# A minibinder for a tail fibre assembly protein

The binder covers a patch of short strands and adjoining loops in the N-terminal half of its target, a tail fibre assembly protein from Enterobacterales. All structures and binding outcomes here come from computation, not measurement.

Target sequence: MNNAILNDDLIAVQAGNIVVYNYDGETREYISESTEYLAVGVGIPANSCLDAPGAHKSGYAIRRSEDLNSWEYAPDHRGETVYSTDTGNTGRNHGAG

Starting binder: RKRLVVTFRPMMNRGPLVSPEVRIVSVRLEDDGTLTIIIAYPDENPDGTPVQKFARITIREEN

Computed backbone of the complex, before any changes:
């Protein structure tokens, strides 16, 4: 399997496969790694990059920086559930209960 | 009966519009059975000027 060769603009000058790291276009949160086949003249996918993110870290999301040049850890509070003083919601959930 | 998962992912490169028609740039059947297609397609910049864009379409069976 041949690897793609990219120019400085990340456009393939030799067709082949390349590993990219994908992030969400709105939140910039890391989504996945994928292998992309690029034909000559085709660039890498939008909202992707060639540098791998760091390992998963509990309590944090991995997010592409605003300038899109690096990965960073950001506190991830989205998965938190309201525990104390719940007014009729909790025990009803899956998993927890 | 199997369901198909179809994805559409824009590629980052842009250029002056070459053709108003969608065209296939490449087609590849991956070892895991995923069909990967790169297309060139027309679009417009926010100011209405035409632009040539590229995208990856993948088609695979849902597990």
């Amino acid at each position: 399997m041949n690897n793609a060769i990219l120019n400085d603009d990340l456009i393939a000058v030799q067709a082949g496969n390349i590993v990219v790291y994908n992030y969400d276009g709105e939140t910039r949160e890391y989504i996945s790694e994928s292998t992309e086949y690029l034909a000559v003249g085709v660039g890498i996918p939008a909202n992707s990059c060639l540098d791998a993110p760091g390992a998963h870290k509990s309590g944090y999301a991995i997010r592409r920086s605003e300038d899109l040049n690096s990965w960073e850890y950001a506190p991830d509070h989205r998965g938190e559930t309201v525990y104390s003083t719940d007014t009729g919601n909790t025990g009803r959930n899956h998993g927890a209960g | 009966r199997k369901r198909l998962v179809v994805t559409f992912r824009p590629m980052m490169n842009r250029g002056p519009l070459v053709s108003p028609e969608v065209r296939i740039v490449s087609v590849r059947l991956e070892d895991d059975g995923t069909l990967t297609i790169i297309i060139a397609y027309p679009d417009e910049n926010p100011d209405g000027t035409p632009v040539q864009k590229f995208a990856r379409i993948t088609i695979r069976e849902e597990n």

Each design is built from, and compared with, the best one so far, called the parent sequence. Replacements always refer to the binder. The starting binder cannot be placed reliably on the target, so what its residues touch is unknown.

## The binder's strands and loop

Do M11Y in the loop, R28E in strand 2, and F54Y and R56E in strand 4 improve binding? No, predicted binding is worse. Two positive side chains turn negative, but without a dependable pose the cause stays open.

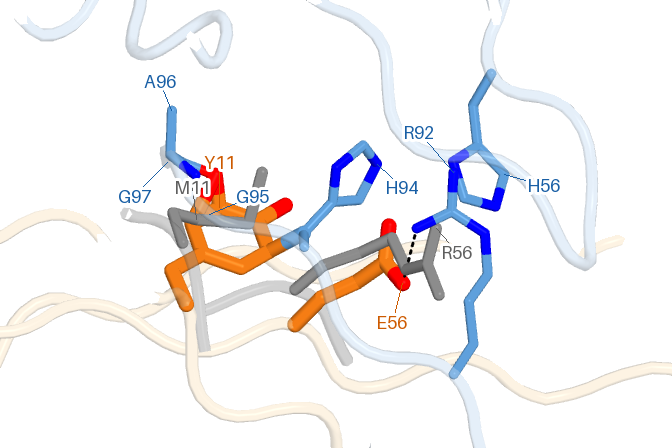
M11Y and R56E near target H56, R92 and H94 to G97, with the parent laid onto the new pose, old side chains gray, new ones orange and target residues blue. Each close-up shows one of several predicted models, with close polar atoms joined by dashes; the text goes by what most predictions agree on, which may be fewer bonds.

Should we prioritize S26R with R28K, both in strand 2? No, predicted binding falls. The pair adds positive charge, but the placement remains uncertain and offers no explanation.

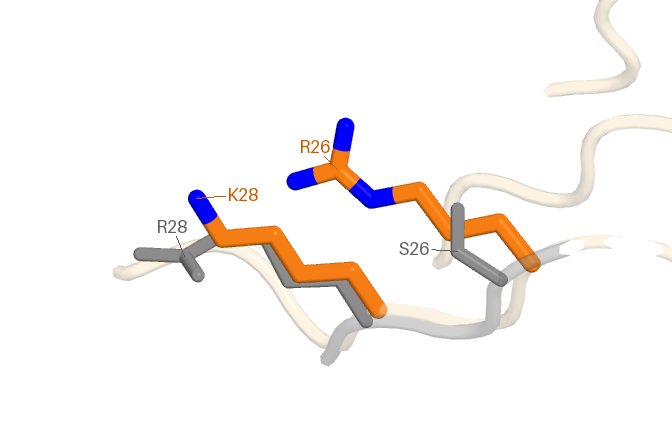
S26R and R28K, with the parent laid onto the new pose and no target residue close enough to draw.

Do M12T in the loop and V25W, I38M and R56H in the strands help the binder stick? No, they worsen modelled binding. No trustworthy pose emerges, and their effects cannot be separated.

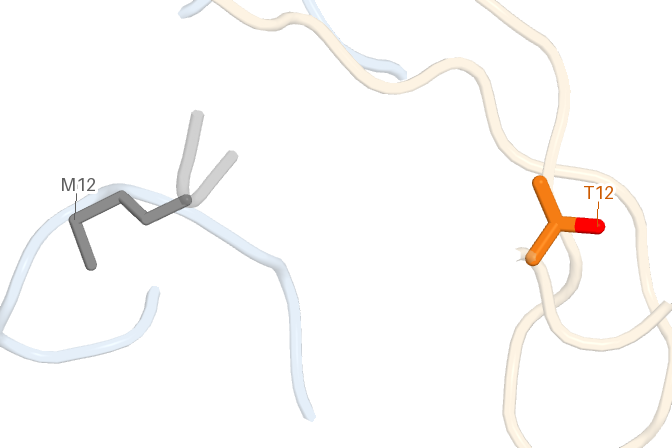
M12T, with the parent laid onto the new pose and no target residue within drawing range.

Before we order the loop replacement N13Y, does it hurt? Yes, predicted binding suffers. An aromatic ring may suit this position less than a small amide, though no reliable contacts confirm that.

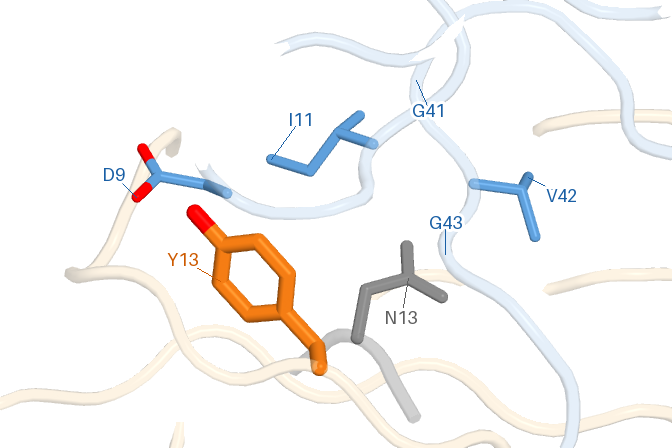
N13Y with target D9, I11, G41, V42 and G43.

Is M11Y with F54V affinity-enhancing, affinity-reducing or neutral? About neutral, by prediction. The loop gains a ring and strand 4 loses one, the pose stays unresolved, and the parent sequence is kept.

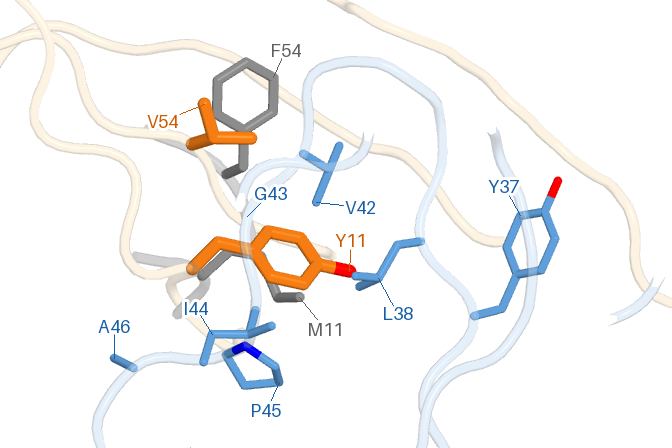
M11Y and F54V with target Y37, L38 and V42 to A46.

Does R28N in strand 2, with I38L in strand 3, make binding better? No, it is computed to be worse. With the placement still unsettled, neither the lost charge nor the altered branching can be blamed.

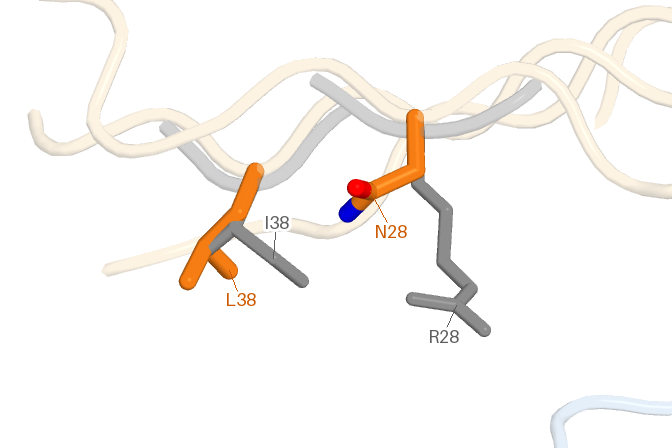
R28N and I38L, with the parent laid onto the new pose and no target residue near enough to show.

Does R9L in strand 1, with F54A in strand 4, deserve priority? No, expected binding drops. Both side chains shrink, which may remove useful surface, but there is no dependable complex to check.

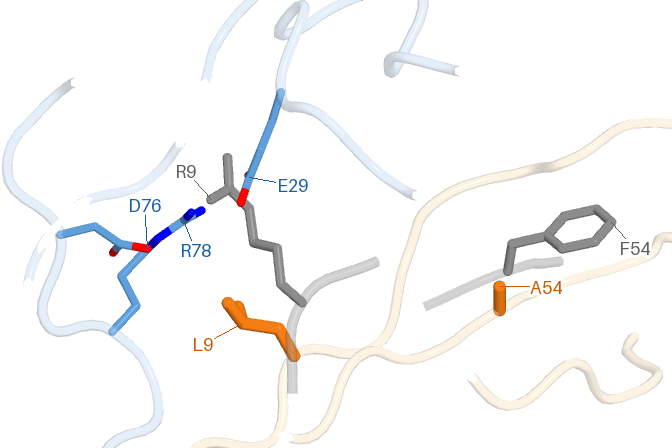
R9L and F54A near target E29, D76 and R78, with the parent laid onto the new pose.

Does S26I, in strand 2, make the binder stick better? No, predicted binding weakens. A hydroxyl gives way to a branched hydrocarbon, and the uncertain pose leaves the loss unexplained.

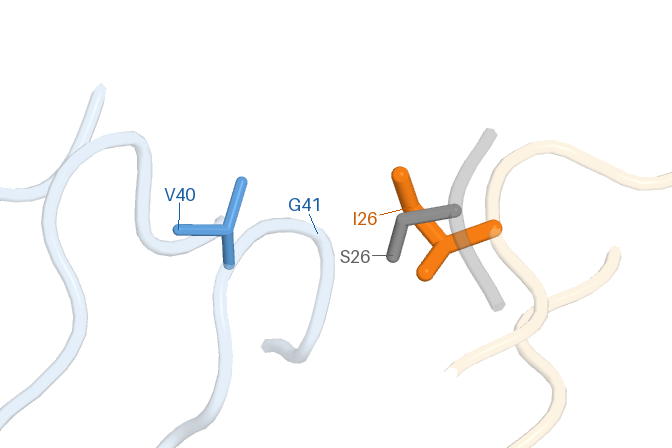
S26I near target V40 and G41, with the parent laid onto the new pose.

Would R56K, in strand 4, hurt binding? No, it is predicted to help greatly, and this design becomes the parent sequence. The binder now has a credible pose, in which its K56 forms a salt bridge with target E36 and a hydrogen bond to the backbone of target Y37.

Arginine is also positive, so charge alone cannot explain the gain. Lysine's compact ammonium group probably fits this spot better than a broad, flat guanidinium group.

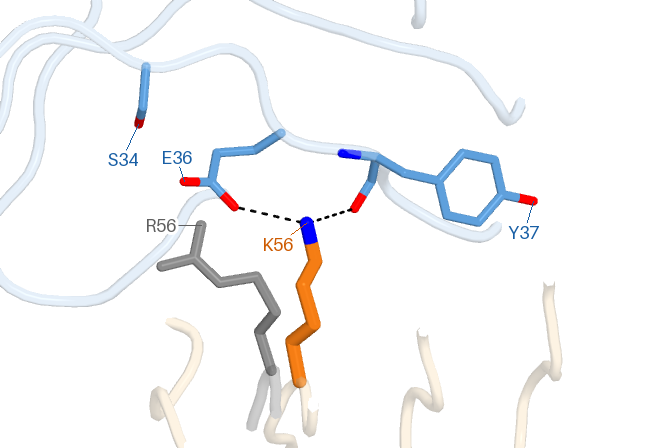
R56K with target S34, E36 and Y37.

## The target's E36 to A46 stretch

Binder M12 rests against target L10, G43 and I44, and shares a backbone hydrogen bond with that I44. Is M12F enhancing, reducing or neutral? Strongly affinity-reducing, by prediction. The binder can no longer be placed reliably, which suggests that a rigid ring cannot settle where flexible methionine does.

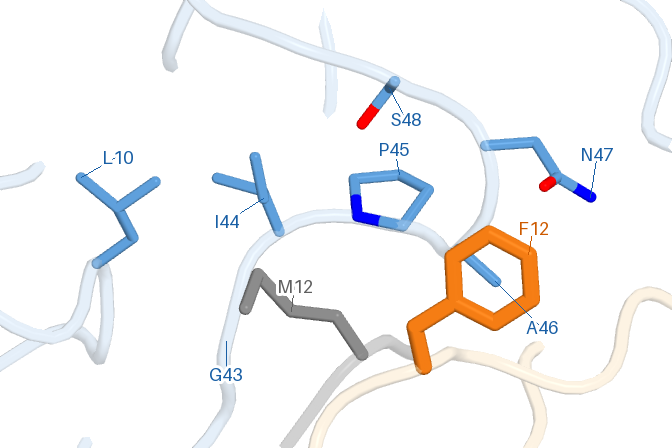
M12F laid onto the parent's pose, with target L10 and G43 to S48.

Binder V25 grazes target A39 and V42, while binder K56 engages target E36 and Y37. Do V25A and K56L improve binding? No, predicted binding is far worse, and the pose becomes uncertain. Leucine cannot make lysine's salt bridge or side-chain hydrogen bond, a likely cause, although V25A may contribute.

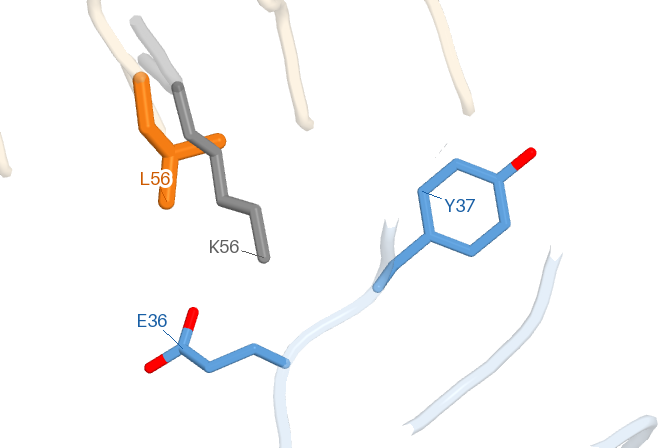
K56L laid onto the parent's pose, with target E36 and Y37.

Binder P10 shares a backbone hydrogen bond with target A46. Binder N13 lies against target I11, V42 and G43 and hydrogen-bonds to the target backbone at G41 and G43. Should we prioritize P10L with N13Q? No, modelled binding falls sharply.

The pose shifts: binder L10 has no lasting contact, and binder Q13 only brushes target N22 and I31. Binder M11 also leaves target G43, and binder I38 leaves target L38. Proline's rigidity and asparagine's shorter reach may keep the loop aligned, but this design cannot separate them.

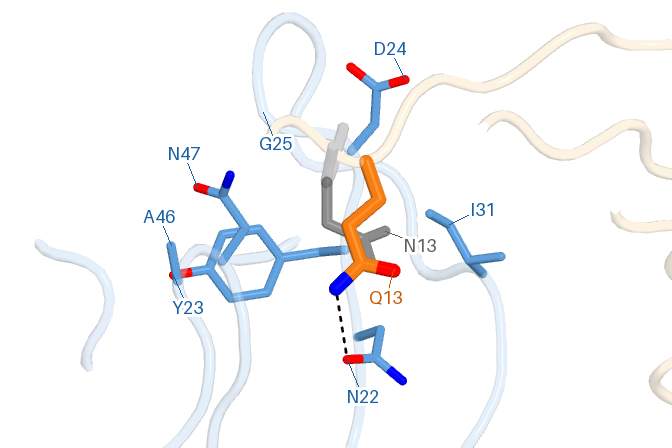
N13Q near target N22 to G25, I31, A46 and N47, with the parent laid onto the new pose.

Binder M12 meets target L10, G43 and I44, and binder I38 sits against target Y37, L38, A39 and V42. Do M12H and I38L help the binder stick? No, predicted binding is much worse, with no dependable pose. Histidine, like phenylalanine, may be too rigid for position 12, but I38L also appears in an earlier weaker design and could share the blame.

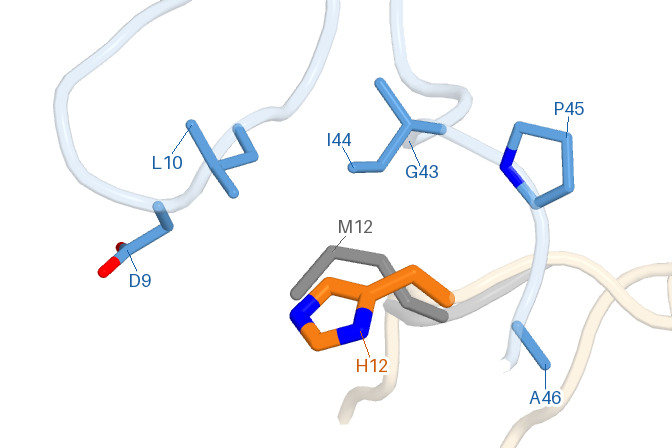
M12H with target D9, L10 and G43 to A46.

## Around target V42 and Y37

Binder E30 has no consistent target contact, and binder F54 leans on target V42. Before we order E30Q with F54I, does the pair hurt? No, it helps predicted binding, and both replacements enter the parent sequence.

Binder I54 still meets target V42, and binder Q30 still lacks a regular partner. Binder R9 gains a hydrogen bond to target S34, while binder M11 stops packing against target G43, and binder N13 against target I11 and G43. These mixed changes do not clearly explain the gain.

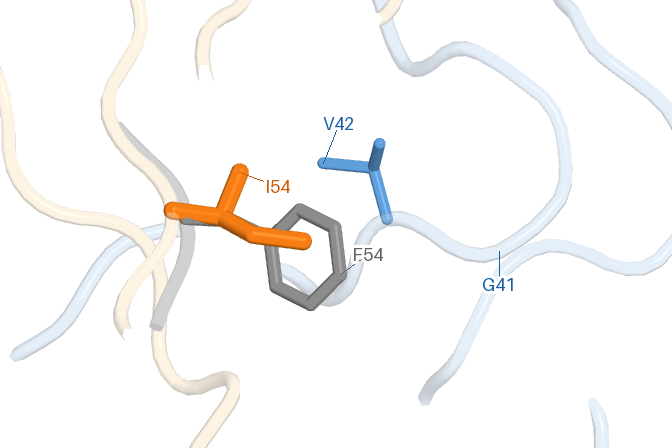
F54I with target G41 and V42.

Binder R14, V18 and T36 make no persistent contacts, while binder I54 touches target V42. How should we classify R14E, V18T, T36E and I54F together? Affinity-enhancing, by prediction, so this becomes the parent sequence.

The restored F54 rests on target V42, binder E36 grazes target Y37, and binder E14 and T18 find no stable partner. Binder R9 trades its hydrogen bond to target S34 for one to the backbone of target A46. Binder M11 regains target G43, and binder N13 regains target I11. A better-seated loop or the more negative charge may help, but no single replacement can take the credit.

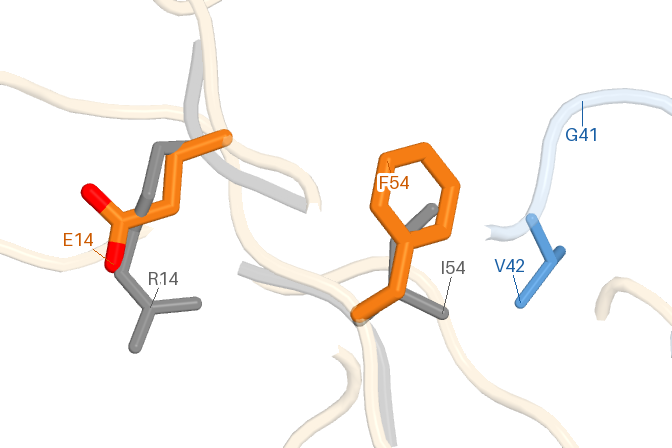
I54F and R14E with target G41 and V42.

Binder V25 lightly touches target A39 and V42, and binder S26 skims target Y37 and A39. Binder R28 and I38 both press on target Y37, with I38 also reaching target V42. Do V25Y, S26N, R28V and I38A improve binding? No, it is predicted to be far worse.

The binder adopts a different pose. Its Y25 lies against target E36, L38, V42 and P45, with hydrogen bonds to target E36 and the A46 backbone. Its N26 rests on target G43 and bonds to the target backbone at G43 and I44. However, binder V28 has no lasting contact, and binder A38 only grazes target V42. Losing the packing around target Y37 may outweigh the new contacts.

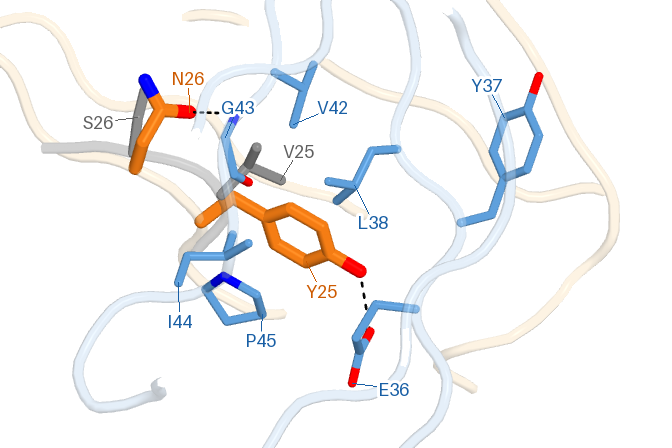
V25Y and S26N near target E36 to L38 and V42 to P45, with the parent laid onto the new pose.

## The whole interface

The best design carries R14E, V18T, E30Q, T36E and R56K. It is predicted to bind far better than the start, with a confidently modelled interface.

Final binder: RKRLVVTFRPMMNEGPLTSPEVRIVSVRLQDDGTLEIIIAYPDENPDGTPVQKFAKITIREEN

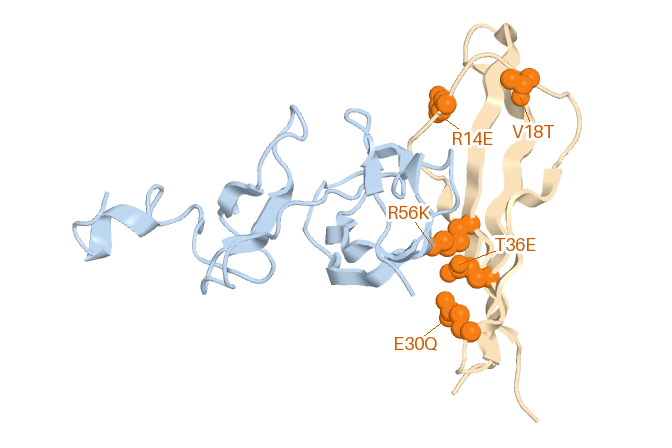
The final complex, with the target pale blue, the binder pale orange and side chains that differ from the start as orange spheres.

The predictions most clearly favor lysine at binder position 56, reaching target E36 and the Y37 backbone. Arginine does far worse, and glutamate, histidine and leucine appear only in weaker combinations.

They also favor keeping binder residues 9 to 13, which follow the target's G41 to N47 loop. Binder R9 rests on target P45 and hydrogen-bonds to target N22 and the A46 and N47 backbone. Binder P10 and M12 pair backbone to backbone with the target, flexible M11 and M12 supply packing, and the short N13 amide suits the backbone around target G41 and G43.

On the strands, the favored design covers target Y37 with binder R28 and I38, and target V42 with hydrophobic binder I38 and F54, although isoleucine also serves at 54. The predictions argue against rings at binder positions 12 and 13, and against isoleucine at 26. They also discourage replacing binder R28 or I38, though that evidence comes only from combined replacements.